# Engineering a nanobody against an Ig-like domain

The surface covered by this nanobody lay mostly on the β-strands of its target, an Ig-like domain-containing protein. It included a strand with backbone groups free for hydrogen bonding, a neighbouring hydrophobic patch, and arginine and tyrosine side chains around them.

Target sequence: MNKIRFILGEDKHVKLLVRSPNDEPFTILTASYELARYTDIVVQGECDINEHYLDCKIAPKEKGTHILEVTYTVADSIRKARIEVEVV

Starting nanobody: EVQLVESGGGLVQPGGSLRLSCAASGFTFSDYSMSWVRQAPGKGLEWIGRITTGGGTDYNPSLESLVTISRDNSKNTLYLQMNSLRAEDTATYYCARTLTYPGPDEYIYVFDVWGQGTTVTVSS

Residues are numbered sequentially along each chain, not by an antibody scheme. In the starting model, the binder's CDR3 loop ran alongside the exposed strand, pairing the backbones of Tyr107, Tyr109 and Phe111 with those of target Arg19, Leu17 and Lys15. Binder Ile108 and Val110 covered the patch formed by target Ile4, Leu16, Val18, Tyr72, Ala81 and Ile83, while CDR2 and framework residues extended the interface.

Each mutant was made from the best design so far and compared with it. All structures and effects on binding came from calculation, not from experiment.

## 1. Tyrosine 101 to glutamate

Changing tyrosine 101 to glutamate in CDR3 was predicted to be damaging. The tyrosine had rested against target Asn2 and Ile83 and hydrogen-bonded to the Asn2 backbone, whereas glutamate only grazed target Arg82 and Ile83. Elsewhere, binder Phe111 gained contact with target Tyr53, and binder Glu106 lost its packing against target Arg79. Removal of the ring and its hydrogen bond probably explained the result, and tyrosine was retained.

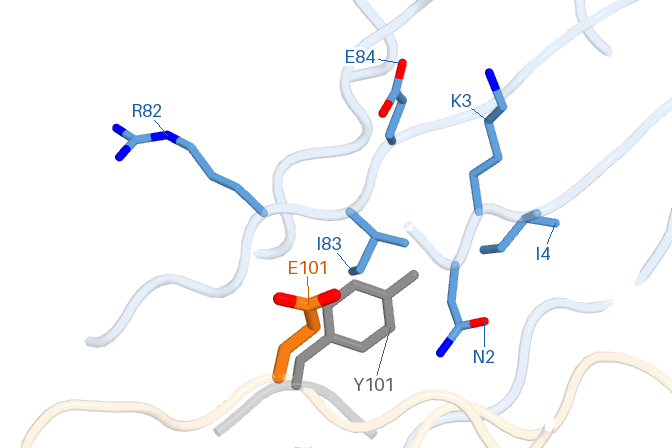
Tyrosine 101 to glutamate near target Asn2, Arg82 and Ile83, with the old side chain in gray, the new one in orange and target residues in blue. These views use one predicted model apiece and draw its polar contacts as dashes; some don't hold up in repeat predictions, and the text doesn't count them.

## 2. Leucine 99 to methionine

The change of leucine 99 to methionine in CDR3 left predicted binding about the same. Leucine had only brushed the target's N-terminal residues, while the longer, flexible methionine settled against Asn2, Lys3 and Ile4 of that segment. The closer contact brought no evident benefit, so leucine stayed.

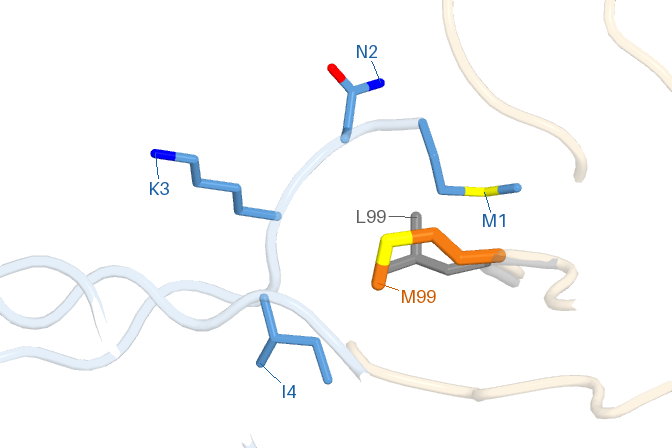
Leucine 99 to methionine beside target Met1, Asn2, Lys3 and Ile4.

## 3. Aspartate 58 to tyrosine

Predicted binding was weaker after changing aspartate 58 to tyrosine in CDR2. Aspartate had formed a salt bridge with target Arg19, but the neutral tyrosine found no lasting partner. A new contact between binder Phe111 and target Tyr53 apparently could not make up for the lost charge pair, and the mutant was set aside.

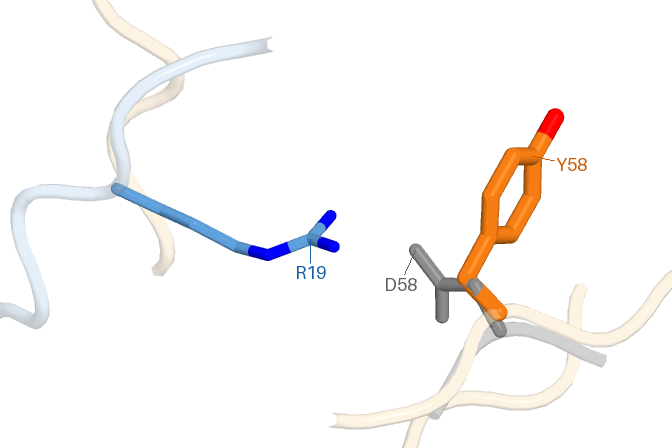
Aspartate 58 to tyrosine, shown with target Arg19.

## 4. Aspartate 105 to threonine

Changing aspartate 105 to threonine in CDR3 was predicted to be tolerated, without a clear gain. Aspartate had made only glancing contact with target Ser20, Pro21 and Arg79, and threonine formed a hydrogen bond to that arginine. The new bond may simply have offset the removal of a negative charge near a positive one. Aspartate was kept.

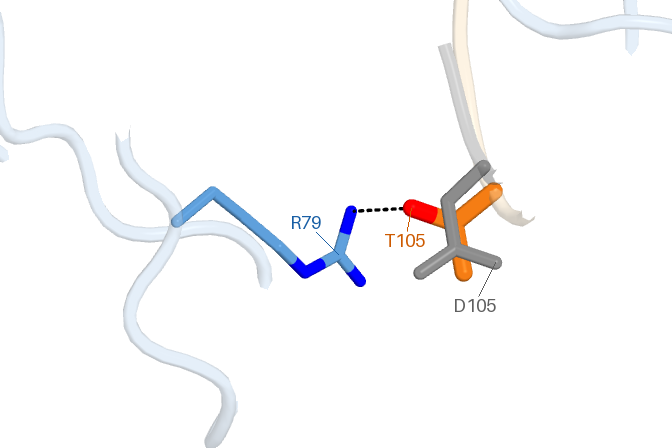
Aspartate 105 to threonine, shown with target Arg79.

## 5. Valine 110 to lysine

The calculation strongly disfavored changing valine 110 to lysine in CDR3. Valine had nestled among target Ile4, Leu16 and Ile83. The mutant could not be placed reliably on the target, so its contacts were unknown, and it was discarded. A likely cause was the cost of stripping water from a charged amino group in a hydrophobic site.

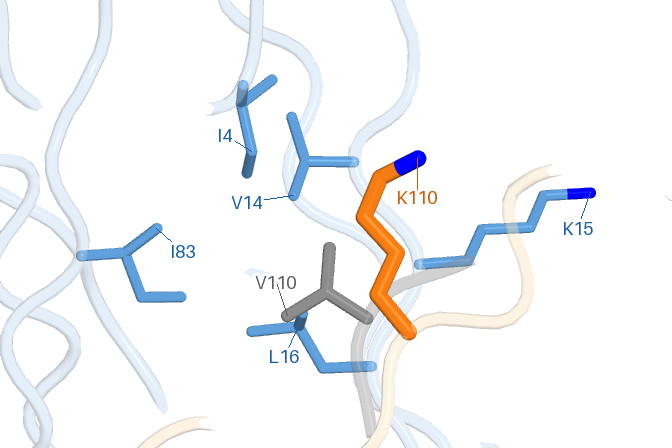
Valine 110 to lysine, shown with target Ile4, Leu16 and Ile83.

## 6. Valine 110 to tyrosine

With the change of valine 110 to tyrosine, the modelled interface deteriorated. The ring still met target Leu16 and Ile83, and a hydrogen bond formed to the backbone of target Arg82, but valine's contact with target Ile4 disappeared. Tyrosine did less harm than lysine, yet both results suggested that the patch suited a compact, nonpolar side chain. Valine remained.

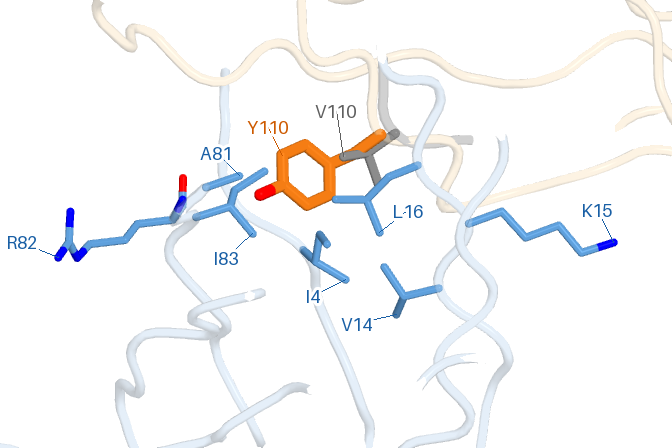
Valine 110 to tyrosine among target Ile4, Leu16, Arg82 and Ile83.

## 7. Threonine 100 to valine

Changing threonine 100 to valine in CDR3 was predicted to be advantageous. Threonine had scarcely reached target Asn2, and valine made no persistent contact, so the contacts did not explain the gain. Exchanging a hydroxyl for a methyl group preserves size and branching, and may have affected the loop itself. This mutant became the best design so far.

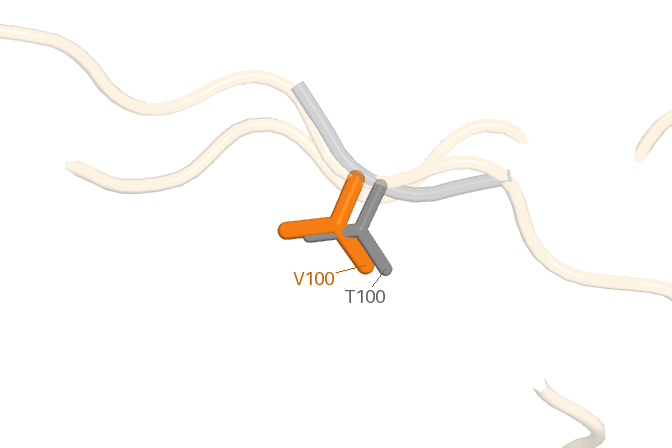
Threonine 100 to valine, with no target residue near enough to be drawn.

## 8. Tyrosine 109 to alanine

Predicted binding became much weaker on changing tyrosine 109 to alanine in CDR3. Tyrosine had lain across target Leu17 and Arg19 and hydrogen-bonded to the arginine, whereas alanine kept only the backbone bond to Leu17. Binder Tyr107 picked up packing and a hydrogen bond with target Arg19, and binder Ile108 lost contact with target Ala81. Backbone pairing evidently could not stand in for the side chain, and the change was dropped.

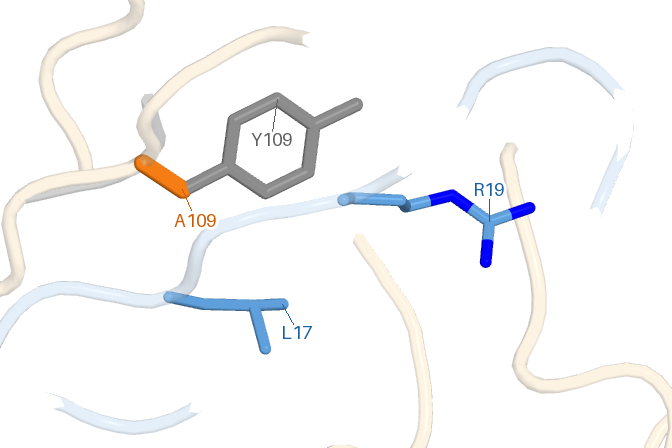
Tyrosine 109 to alanine beside target Leu17 and Arg19.

## 9. Tyrosine 109 to tryptophan

Changing tyrosine 109 to tryptophan was predicted to be severely damaging. Tryptophan preserved the backbone bond and the packing against target Leu17 and Arg19, but lost the hydrogen bond to Arg19. A contact between binder Leu99 and target Asn2 also disappeared. Together with the alanine result, this suggested a need for tyrosine's hydroxyl, its particular shape, or both. Tyrosine was retained.

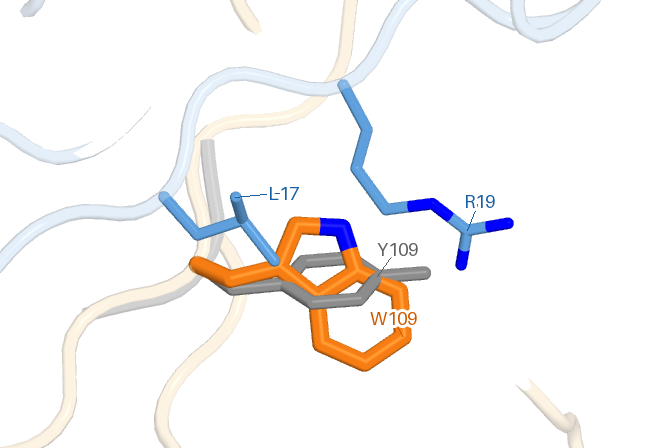
Tyrosine 109 to tryptophan beside target Leu17 and Arg19.

## 10. Tyrosine 101 to glutamine

The change of tyrosine 101 to glutamine was disfavored by the calculation and was not kept. The hydrogen bond to the target's Asn2 backbone and firm contact with its Ile83 gave way to faint contacts with target Met1, Arg82 and Ile83. Because glutamine is neutral, the earlier glutamate result probably reflected more than charge: neither side chain replaced the ring.

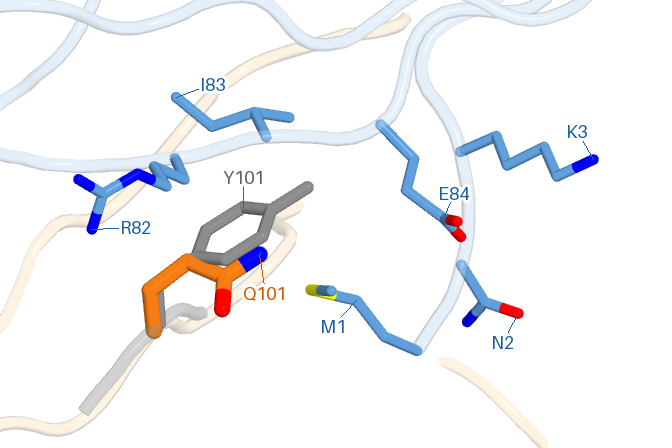
Tyrosine 101 to glutamine near target Met1, Asn2, Arg82 and Ile83.

## 11. Aspartate 58 to glutamine

Changing aspartate 58 to glutamine weakened predicted binding. The salt bridge with target Arg19 dwindled to a marginal contact. An amide can accept a hydrogen bond from arginine but carries no opposing charge, so polarity alone seemed insufficient. Aspartate stayed.

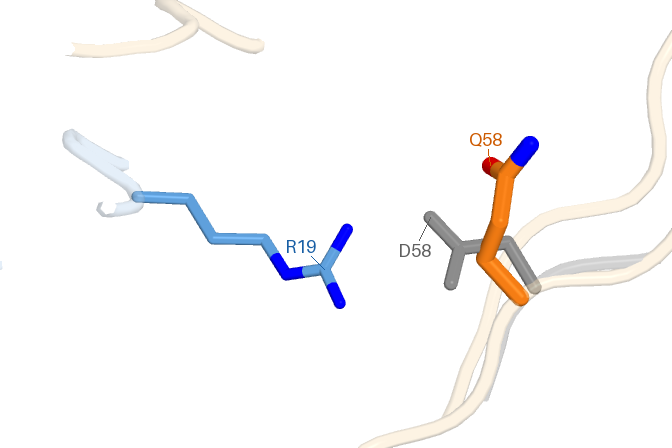
Aspartate 58 to glutamine, shown with target Arg19.

## 12. Aspartate 58 to lysine

The modelled interface deteriorated on changing aspartate 58 to lysine, and the mutant was discarded. Lysine only skimmed target Arg19 and, being positive, could not reproduce the salt bridge. Aromatic, amide and basic replacements had all fared worse, pointing to loss of the negative charge as the shared cause.

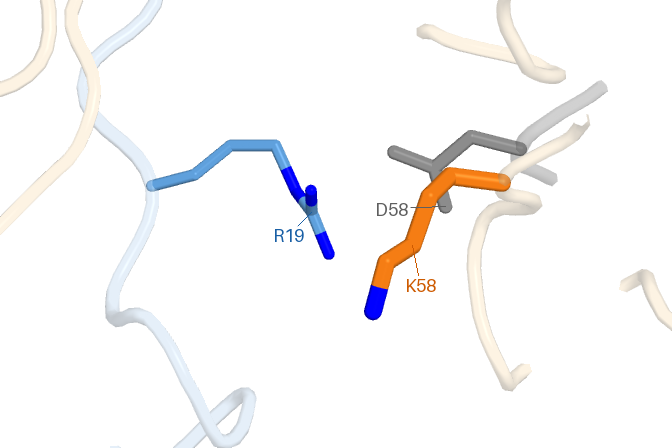
Aspartate 58 to lysine, shown with target Arg19.

## 13. Glutamate 106 to aspartate

Predicted binding was stronger after changing glutamate 106 to aspartate in CDR3. Shorter by a methylene group, aspartate kept the salt bridge to target Arg79, the hydrogen bond to target Tyr72 and the contact with target Val18, although it no longer pressed against Tyr72. Neighbouring binder Asp105 gained contact with target Arg79. The shorter acid may have made the same polar bonds with less crowding or less loss of flexibility. It was carried forward with Val100.

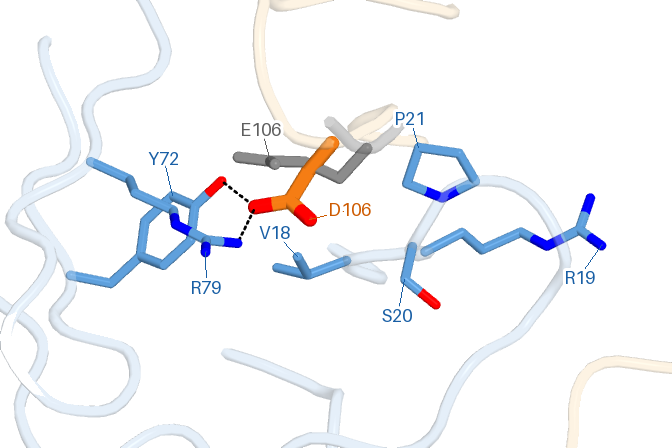
Glutamate 106 to aspartate among target Val18, Tyr72 and Arg79.

## 14. Phenylalanine 111 to histidine

Changing phenylalanine 111 to histidine in CDR3 improved the modelled interface. The backbone bond to target Lys15 persisted, but where phenylalanine had leaned on target Leu17, histidine lay against target Tyr53 and hydrogen-bonded to it. Binder framework residue Val37 also met that tyrosine. Hydrogen bonds from the backbones of binder Trp47 and Val100, to target Tyr53 and Asn2 respectively, were lost, though the latter had not been seen consistently.

A ring bearing polar nitrogens plausibly suited the target tyrosine, which offers both a flat surface and a hydroxyl. His111 joined Val100 and Asp106 in the best design so far.

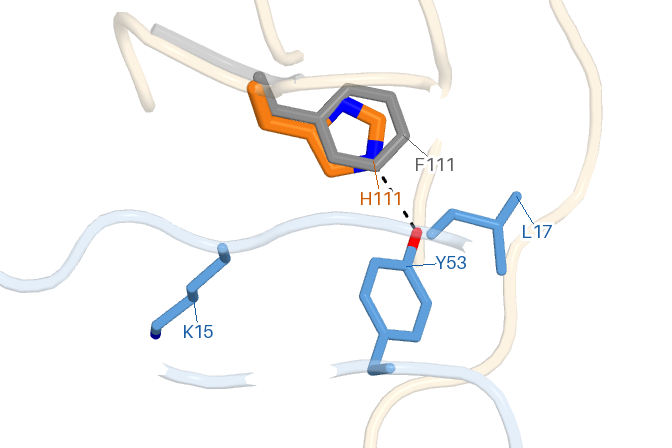
Phenylalanine 111 to histidine near target Lys15, Leu17 and Tyr53.

## 15. Aspartate 106 to glutamate

Returning aspartate 106 to glutamate was predicted to be damaging. Glutamate kept the same polar bonds and extended its packing from target Val18 to target Arg19, Tyr72 and Arg79, while binder Asp105 gained a salt bridge to Arg79. These richer contacts did not account for the outcome, but the preference for the shorter acid held with either phenylalanine or histidine at binder position 111. Aspartate remained.

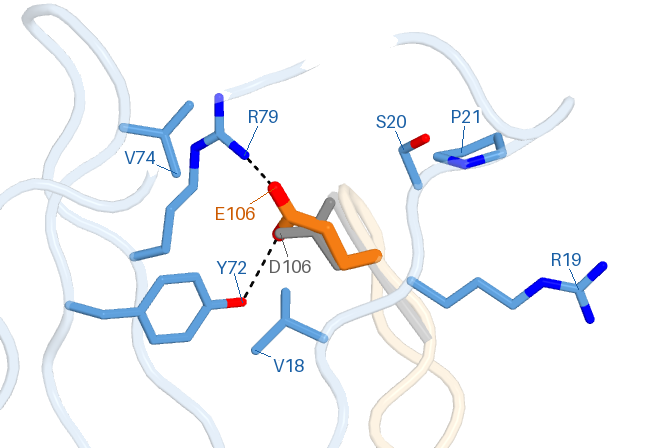
Aspartate 106 to glutamate among target Val18, Arg19, Tyr72 and Arg79.

## 16. Aspartate 31 to arginine

The change of aspartate 31 to arginine in CDR1 made little difference to predicted binding. Neither residue engaged the target in a sustained way, which probably explained why even a reversal of charge was tolerated. The change was not adopted.

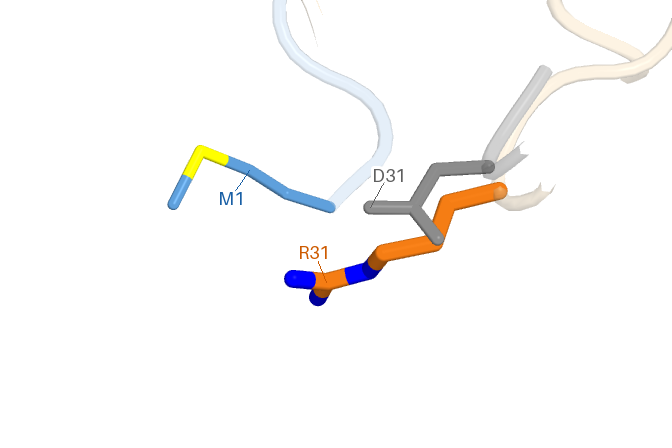
Aspartate 31 to arginine, shown with target Met1.

## 17. Tyrosine 101 to tryptophan

Changing tyrosine 101 to tryptophan was predicted to be tolerated but offered no advantage. Tryptophan maintained contact with target Asn2 and Ile83, reached target Lys3, and hydrogen-bonded to target Glu84 instead of the Asn2 backbone. Binder Val100 gained a backbone bond to target Asn2, while binder Val110 lost contact with target Ile83. Unlike glutamate and glutamine, another aromatic residue seemed able to fill this site. Tyrosine was kept.

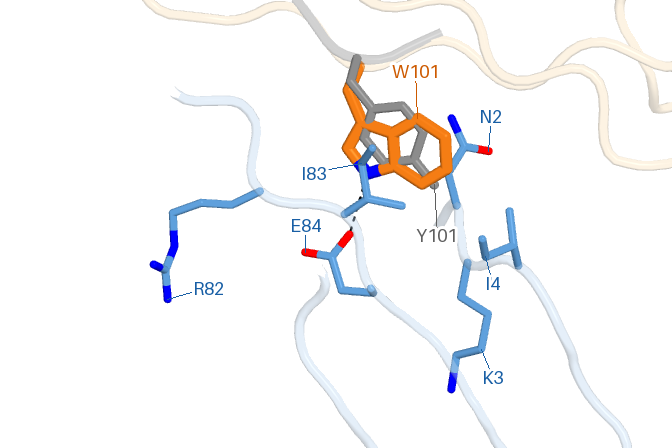
Tyrosine 101 to tryptophan near target Asn2, Lys3, Ile83 and Glu84.

## The final design and the target's preferences

The best design overall was mutant 14, which combined threonine 100 to valine, glutamate 106 to aspartate and phenylalanine 111 to histidine. Its predicted binding was much stronger than that of the starting nanobody, and its interface was modelled with confidence.

Final nanobody: EVQLVESGGGLVQPGGSLRLSCAASGFTFSDYSMSWVRQAPGKGLEWIGRITTGGGTDYNPSLESLVTISRDNSKNTLYLQMNSLRAEDTATYYCARTLVYPGPDDYIYVHDVWGQGTTVTVSS

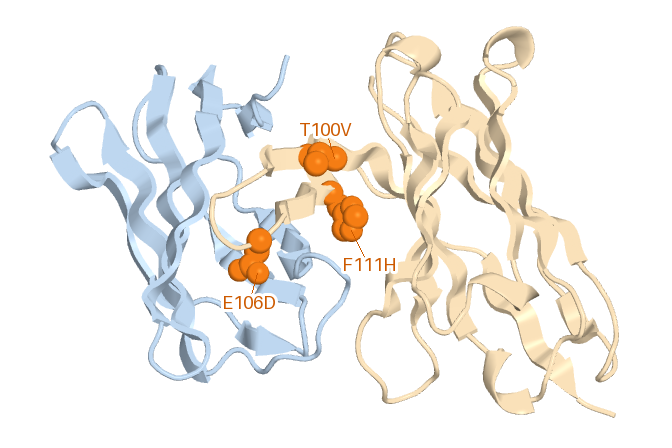
The whole final complex, with the target in pale blue, the binder in pale orange and side chains that differ from the start as orange spheres.

The predictions favored a binder whose CDR3 paired with the target strand from Lys15 to Arg19 and supported that pairing with well-fitted side chains. On one side of the strand, binder Ile108, which was never varied, and a compact nonpolar residue at position 110 covered the hydrophobic patch. On the other, tyrosine at 109 and an acid at 58 held target Arg19, while histidine at 111 engaged target Tyr53. A short acid at binder position 106 suited target Tyr72 and Arg79, and an aromatic ring at 101 suited target Asn2 and Ile83. Valine was preferred to threonine at binder position 100, for reasons that remained unclear.

The calculations argued against placing a charge or a bulky ring at binder position 110, replacing Tyr109 even with tryptophan, removing the negative charge at 58, or trading the ring at 101 for a flexible polar chain. The changes tried at 31, 99 and 105 made little difference. Added contacts did not reliably strengthen predicted binding, which appeared to depend more on matching each side chain's size and chemistry to its site.